Scientist: An arginine that directly follows two neighbouring phenylalanines stands out at this site on the target, a helix-turn-helix type 11 domain-containing protein from Archaea. It offers a positive charge right beside a greasy, aromatic surface. The binder is a nanobody, and both chains are numbered sequentially from their first residue.
Target sequence: MKYLSGLEIKKRILKALKEEKEISLRRLETKLNIGYNSIKRHCQELEFFRIVNIIKHNKNARNGRPYTSIELTNYGKDLAKNS
Starting nanobody: QVQLQESGGGLVQAGGSLRLSCAASGNSRLIEIIGWYRQAPGKEREFVAAINRSGSTLYADSVKGRFTISRDNAKNTVYLQMNSLKPEDTAVYYCASNFLTYWGQGTQVTVSS

The predicted pose of the binder on its target:
């Protein structure tokens, strides 16, 4: 199971966002067992197409480091509900 | 509703150039962002480039510096200028709207040795 199609990766990202309203790219990497750069590229495509919002946080309250998360847009919520 | 129609594909020698067009019509909010994807035989469809109404662009790493996406808002037409073509660029090229809901029929690009 080393190779997943780009469409399947996007479907898994959307499924994860049905379970968690906002999720970091690092947590997606762990949850889906897919490399961070691949996660980032797919999230950028979803954002460009208005399915998700990418949120950059300057500082994590727990460890003080910057991180990036995503959330569904209203349109993305409708897509996730029907899949 | 959206309709997308690709044109401009063909056979070209490696190192050559082609210009693809994607004519879009329909709900203006669903065609604010147009992207190009491509699919080679036996492979998944992959992202190539996209452009929004203001002219902001996004490119796949494999095509940066060789491909240029542009848009004529008056004609609702998006162009993909493909330079320095390689055999690896051989694929059916598809355009897609905002939310990947509407796709064109595809246009074949074949790059020979």
How does the starting design meet that arginine?

Colleague: The target's arginine is Arg50, and the binder's Glu32, in CDR1, forms a salt bridge with it. The phenylalanines are Phe48 and Phe49. Binder Ile33 lies against both, Ala50 and Leu58 from CDR2 touch Phe48, and Phe99 from CDR3 reaches Phe49 and Ile51. In the framework, Tyr37 hydrogen-bonds to the target's Glu45. All of these structures and outcomes are computed, and none is an experimental measurement.

Scientist: Take CDR3 first. What does leucine 100 to tyrosine do?

Colleague: It is predicted to impair binding, so the starting design remains the working design. Leu100 has no steady contact with the target, and the model finds no reliable placement for the variant. The contacts therefore don't explain the drop; they show only that there is no established partner here for a large aromatic ring.

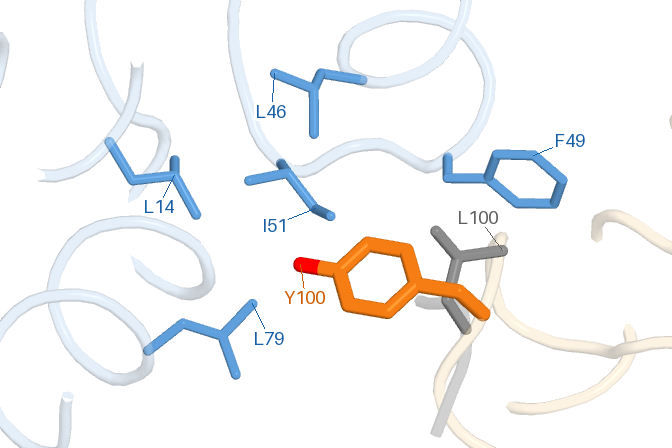
Leucine 100 to tyrosine, with the variant laid onto the earlier design's pose: old side chain gray, new one orange, and target residues including Leu46, Phe49 and Ile51 blue. Dashes in these pictures mark polar contacts in a single prediction; the description keeps to bonds found in a majority of the models.

Scientist: And in CDR2, leucine 58 to aspartate?

Colleague: Predicted affinity falls, and the substitution is dropped. Leu58 rests on the target's Phe48, one greasy side chain against another. With aspartate the modelled pose is no longer dependable. A likely reason is that a negative charge is a poor match for a phenylalanine.

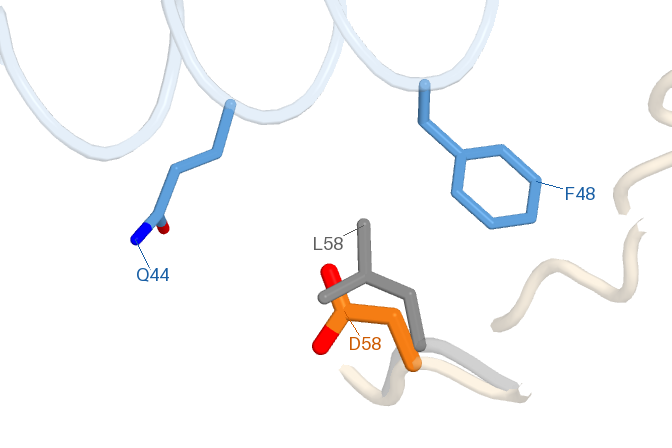
Leucine 58 to aspartate, with the variant laid onto the earlier design's pose, near the target's Gln44 and Phe48.

Scientist: Staying in CDR2, what about asparagine 52 to arginine?

Colleague: This variant is predicted to improve binding and becomes the working design. Asn52 only grazes the target's Phe48. Arg52 hydrogen-bonds to the backbone of Phe48 and lies along both Phe48 and Arg50. Binder Phe47 and Ala50 also gain contact with Phe49. One feature counts against it: Arg52 sits close to Arg50, and like charges repel. The longer side chain's added contacts probably outweigh that.

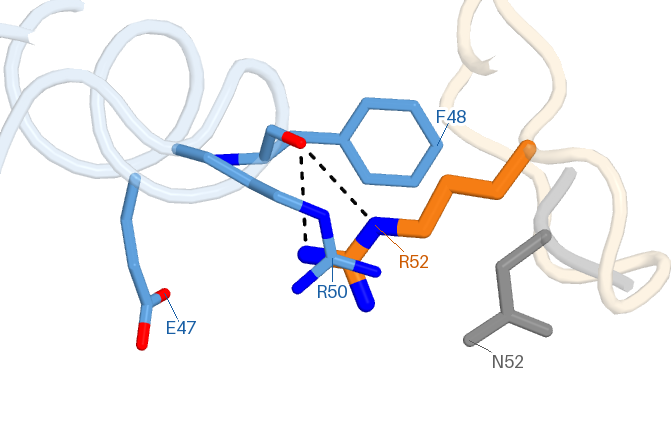
Asparagine 52 to arginine, shown with the target's Glu47, Phe48 and Arg50.

Scientist: Now a pair in CDR3: asparagine 98 to arginine together with phenylalanine 99 to tyrosine.

Colleague: Predicted affinity is about level, so neither substitution is carried forward. Asn98 hydrogen-bonds to the target's Tyr75, whereas Arg98 packs against that residue instead. Tyr99 keeps Phe99's contacts with Leu46, Phe49, Ile51 and Leu79 but loses the one with Lys10. The two changes may each be neutral or may offset one another; this variant can't say which.

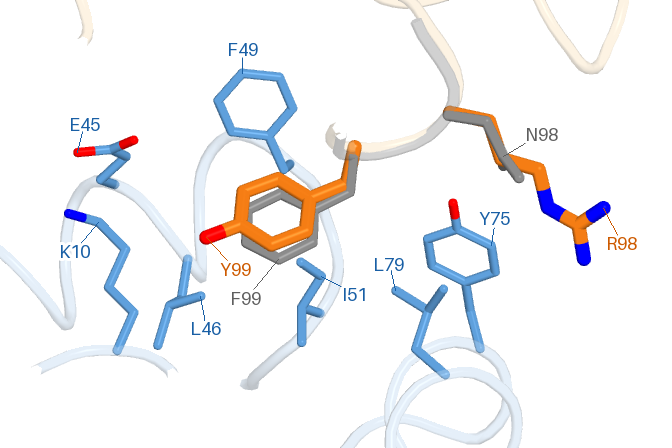
Asparagine 98 to arginine and phenylalanine 99 to tyrosine, near the target's Leu46, Phe49, Tyr75 and Leu79.

Scientist: Back to position 58, with leucine to valine this time. Both are hydrophobic.

Colleague: Predicted affinity falls sharply, and the leucine stays. In the working design Leu58 touches the target's Glu45 as well as Phe48. The model has no trustworthy pose for Val58. Valine keeps the greasy character but is smaller, so it may fill this spot less well.

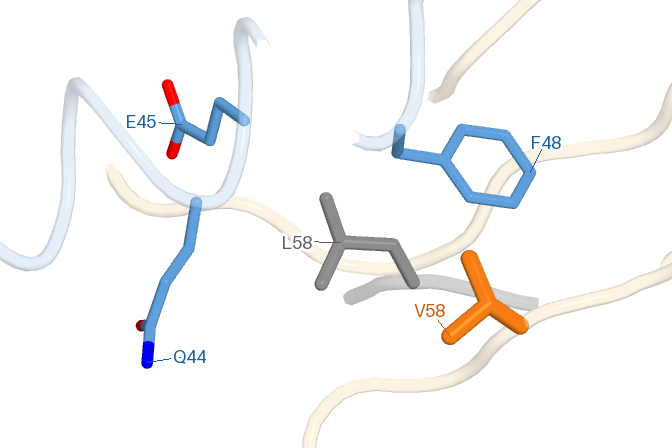
Leucine 58 to valine, near the target's Gln44, Glu45 and Phe48.

Scientist: Another pair: serine 54 to aspartate in CDR2, with phenylalanine 99 to tyrosine again.

Colleague: Together they are predicted to improve binding, and both enter the working design. Ser54 has no steady contact; Asp54 comes just within reach of the target's Arg50, where opposite charges may help. Tyr99 again keeps the hydrophobic contacts and gives up Lys10. Since the substitutions arrive together, the gain can't be assigned to either one.

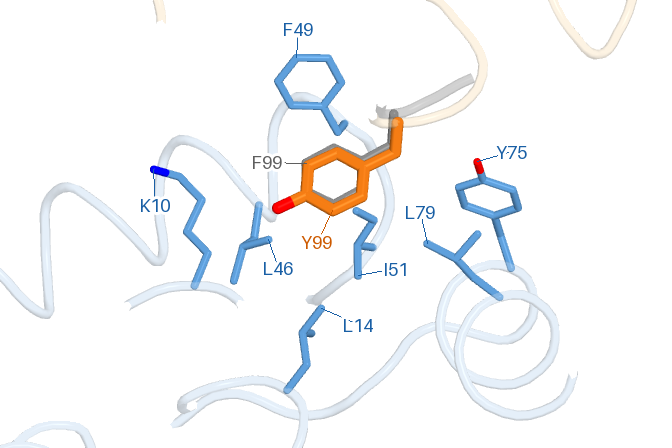
Phenylalanine 99 to tyrosine, with target residues including Lys10, Leu46, Phe49 and Leu79.

Scientist: With those two in place, what does leucine 58 to valine do?

Colleague: This time predicted affinity is essentially unchanged, and leucine is kept. Val58 still covers the target's Phe48 but loses Glu45. Elsewhere, binder Asp61 gains a salt bridge with the target's Arg41, while Asn98 loses its hydrogen bond to Tyr75. The new salt bridge may make up for the smaller side chain. So the cost of valine depends on the rest of the binder.

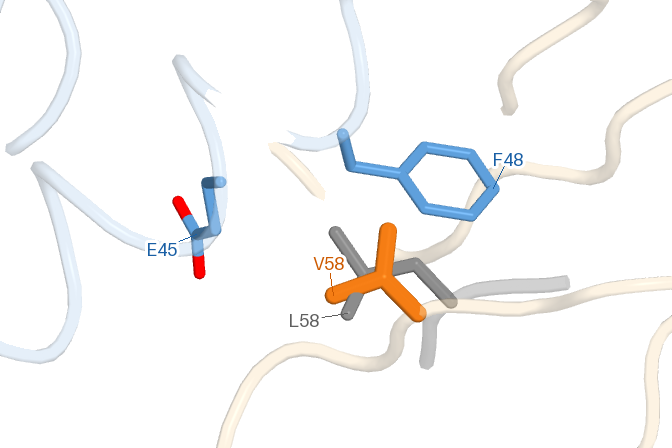
Leucine 58 to valine in the updated working design, near the target's Glu45 and Phe48.

Scientist: Isoleucine 51 to leucine, also in CDR2?

Colleague: That is predicted to impair binding, so isoleucine remains. Either residue makes only marginal contact with the target's Phe48. Around it, Asp54 gains a salt bridge with Arg50 and Tyr99 regains Lys10, but Ile33 loses Arg50 and Asn98 loses its hydrogen bond to Tyr75. With gains and losses on both sides, the contacts don't settle why the result is worse.

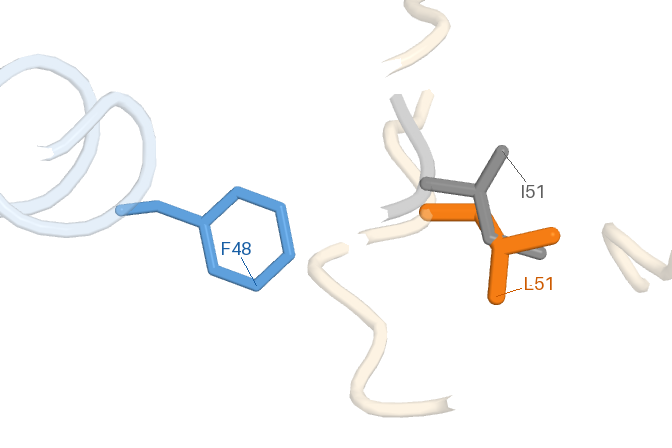
Isoleucine 51 to leucine, near the target's Phe48.

Scientist: What happens with asparagine 98 to tyrosine?

Colleague: No real change in predicted affinity, and asparagine stays. The hydrogen bond to the target's Tyr75 gives way to packing between two aromatic residues. That exchange appears to be roughly even.

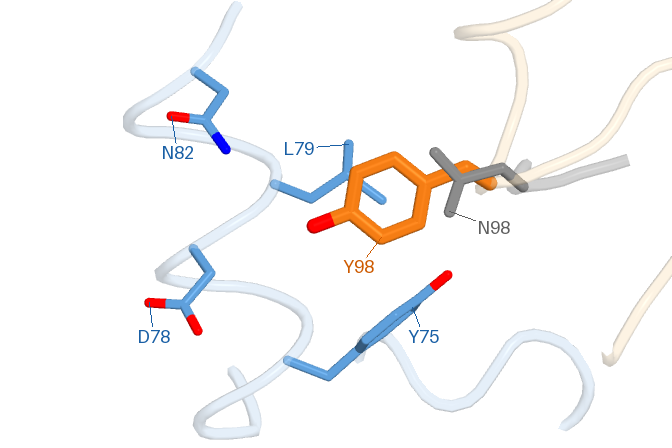
Asparagine 98 to tyrosine, near the target's Tyr75, Asp78, Leu79 and Asn82.

Scientist: Next, a double substitution: arginine 52 to alanine with tyrosine 99 to lysine.

Colleague: Predicted affinity drops steeply, and both are rejected. Alanine is too short to replace Arg52's contacts with the target's Phe48 and Arg50. Lysine puts a positive charge where Tyr99 meets mostly hydrophobic residues: Leu46, Phe49, Ile51 and Leu79. Either could hurt, but the model gives no dependable pose, and the pair doesn't separate their effects.

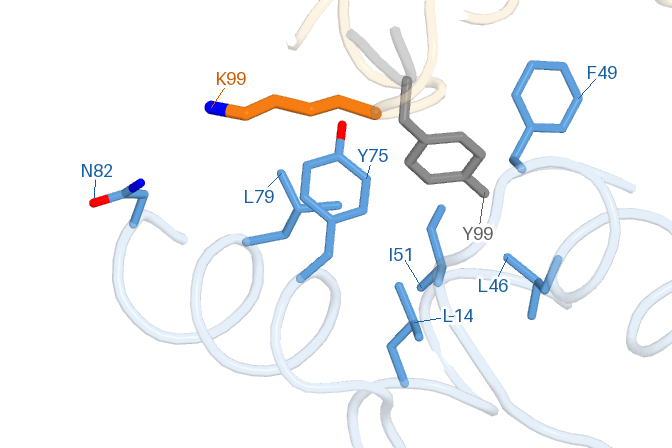
Tyrosine 99 to lysine, with target residues including Leu46, Phe49, Ile51 and Leu79.

Scientist: In CDR1, isoleucine 33 to leucine?

Colleague: It comes out far worse in the predictions, so isoleucine is retained. Yet Leu33 touches the same target residues as Ile33: Phe48, Phe49 and Arg50. The only listed loss is Tyr99's contact with Leu46, which seems too little to account for so large a fall. The side chain's shape may matter here, but the contacts don't prove it.

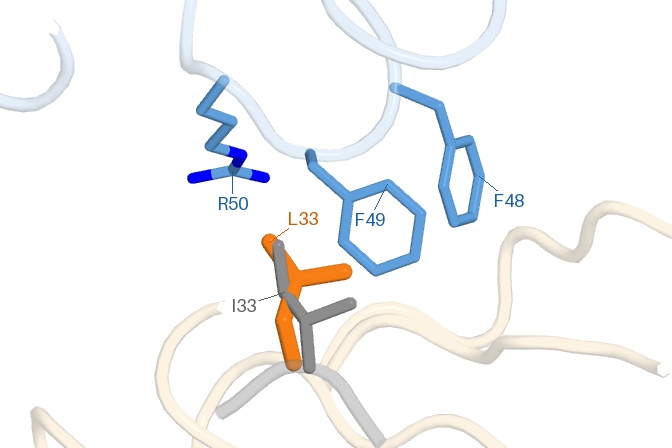
Isoleucine 33 to leucine, near the target's Phe48, Phe49 and Arg50.

Scientist: And asparagine 98 to proline?

Colleague: A large predicted loss, and the working design stands. Pro98 gives up Tyr75 entirely and makes only slight contact with the target's Phe49. Binder Phe47 also loses Phe49, while Glu44 gains a hydrogen bond to the backbone of Gly6. Losing the hydrogen bond can't be the whole story, since Tyr98 lost it at no predicted cost. Tyr98 did, however, stay packed on Tyr75.

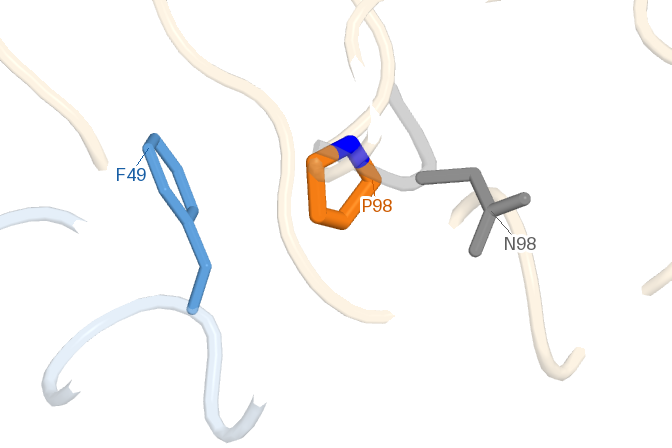
Asparagine 98 to proline, with the old binder laid onto the new pose, near the target's Phe49.

Scientist: Position 58 again: leucine to phenylalanine.

Colleague: The variant is predicted to improve binding and becomes the working design. Phe58 keeps the target's Glu45 and Phe48 and adds Gln44, although Ile33 loses its contact with Phe48. A larger aromatic side chain probably covers this patch more fully, which fits with aspartate and valine bringing no gain here.

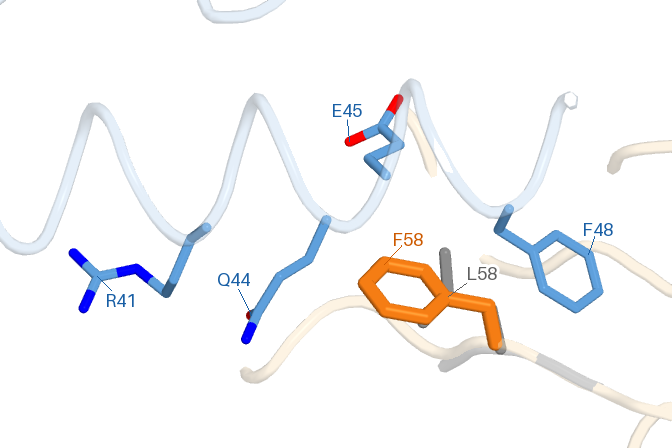
Leucine 58 to phenylalanine, near the target's Arg41, Gln44, Glu45 and Phe48.

Scientist: Asparagine 98 to glutamine?

Colleague: Predicted affinity declines, so asparagine stays. Gln98 packs on the target's Tyr75 but loses the hydrogen bond, even as Ile33 recovers Phe48. Tyrosine made the same exchange without a penalty, so the contacts alone don't explain this result. One possibility is that glutamine, lacking an aromatic ring, gains less from the packing.

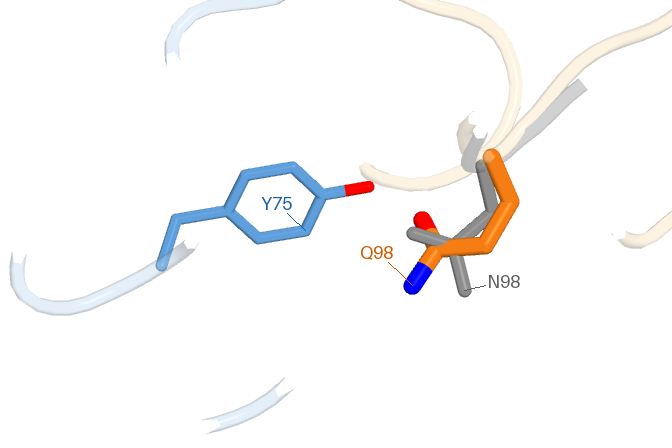
Asparagine 98 to glutamine, near the target's Tyr75.

Scientist: What if arginine 52 goes back to asparagine?

Colleague: That is predicted to impair binding, and arginine is kept. Asn52 only skims the target's Phe48 and Arg50, and the hydrogen bond to the Phe48 backbone is gone. This mirrors the earlier gain, now with the other substitutions in place.

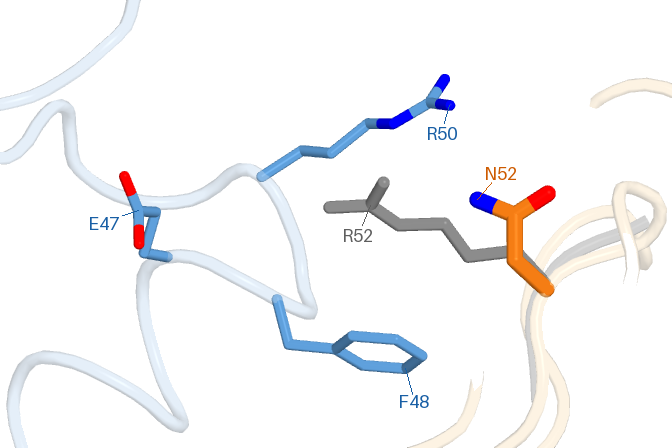
Arginine 52 to asparagine, near the target's Glu47, Phe48 and Arg50.

Scientist: And leucine 100 to threonine?

Colleague: Predicted affinity rises, and threonine joins the working design. Both residues make only faint contact with the target's Leu7, so the contacts don't account for the gain. Perhaps a smaller, more polar side chain simply suits a position with so little to grip.

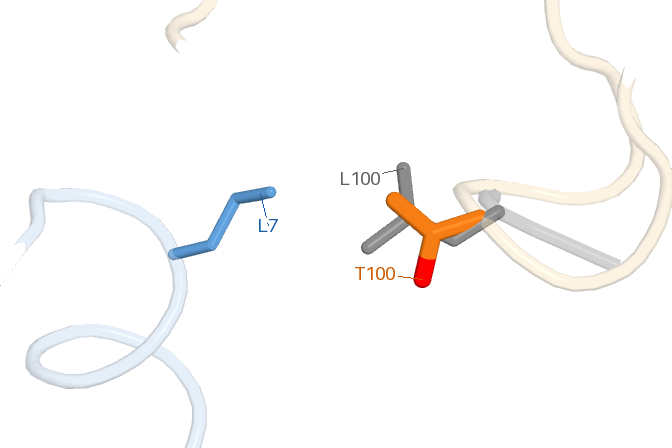
Leucine 100 to threonine, near the target's Leu7.

Scientist: Arginine 52 to valine?

Colleague: Predicted affinity falls heavily, and arginine stays. Valine is shorter and has no side-chain group able to hydrogen-bond to the Phe48 backbone. The model offers no reliable pose for it.

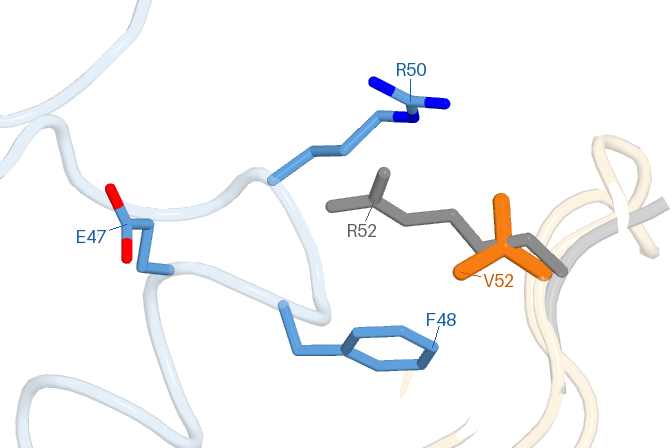
Arginine 52 to valine, with the variant laid onto the earlier design's pose, near the target's Glu47, Phe48 and Arg50.

Scientist: Which design does that leave on top?

Colleague: The one carrying Arg52, Asp54, Phe58, Tyr99 and Thr100, predicted to bind far better than the start, with a confidently modelled interface.
Best design: QVQLQESGGGLVQAGGSLRLSCAASGNSRLIEIIGWYRQAPGKEREFVAAIRRDGSTFYADSVKGRFTISRDNAKNTVYLQMNSLKPEDTAVYYCASNYTTYWGQGTQVTVSS

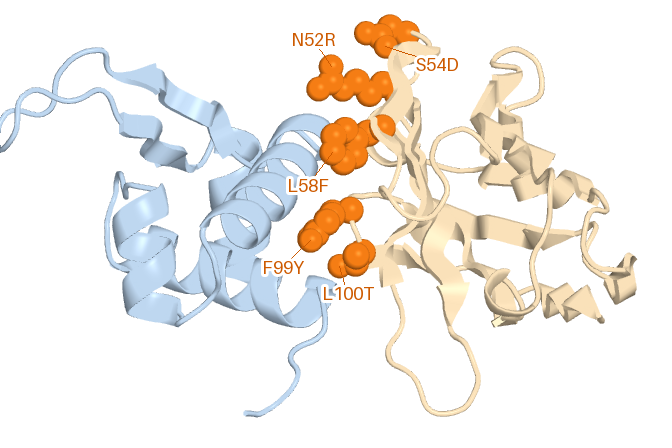
The whole final complex, target pale blue and binder pale orange, with the side chains that differ from the start as orange spheres.

Scientist: So what does this target want from a binder?

Colleague: The predictions favor these choices:

At position 52, a long side chain that can hydrogen-bond, namely arginine, reaching the Phe48 backbone. Asparagine and valine both do worse.

At 58, a large hydrophobic one, best as phenylalanine, over Phe48, Glu45 and Gln44. Avoid aspartate; valine ranges from neutral to very poor.

At 33, isoleucine against Phe49 and Arg50, and at 51, isoleucine again. Leucine costs affinity at both, for reasons the contacts leave open.

At 98, asparagine, bonded to Tyr75. Tyrosine is tolerated, glutamine is worse and proline much worse.

At 99, an aromatic residue facing Leu46, Phe49, Ile51 and Leu79. Tyrosine's own benefit is unproven because it was only introduced alongside other substitutions, as was Asp54. Lysine is suspect for the same reason, not condemned.

At 100, threonine rather than leucine or tyrosine.

Glu32 keeps its salt bridge with Arg50 in the final model. It was never varied, so its importance is an inference from opposite charges.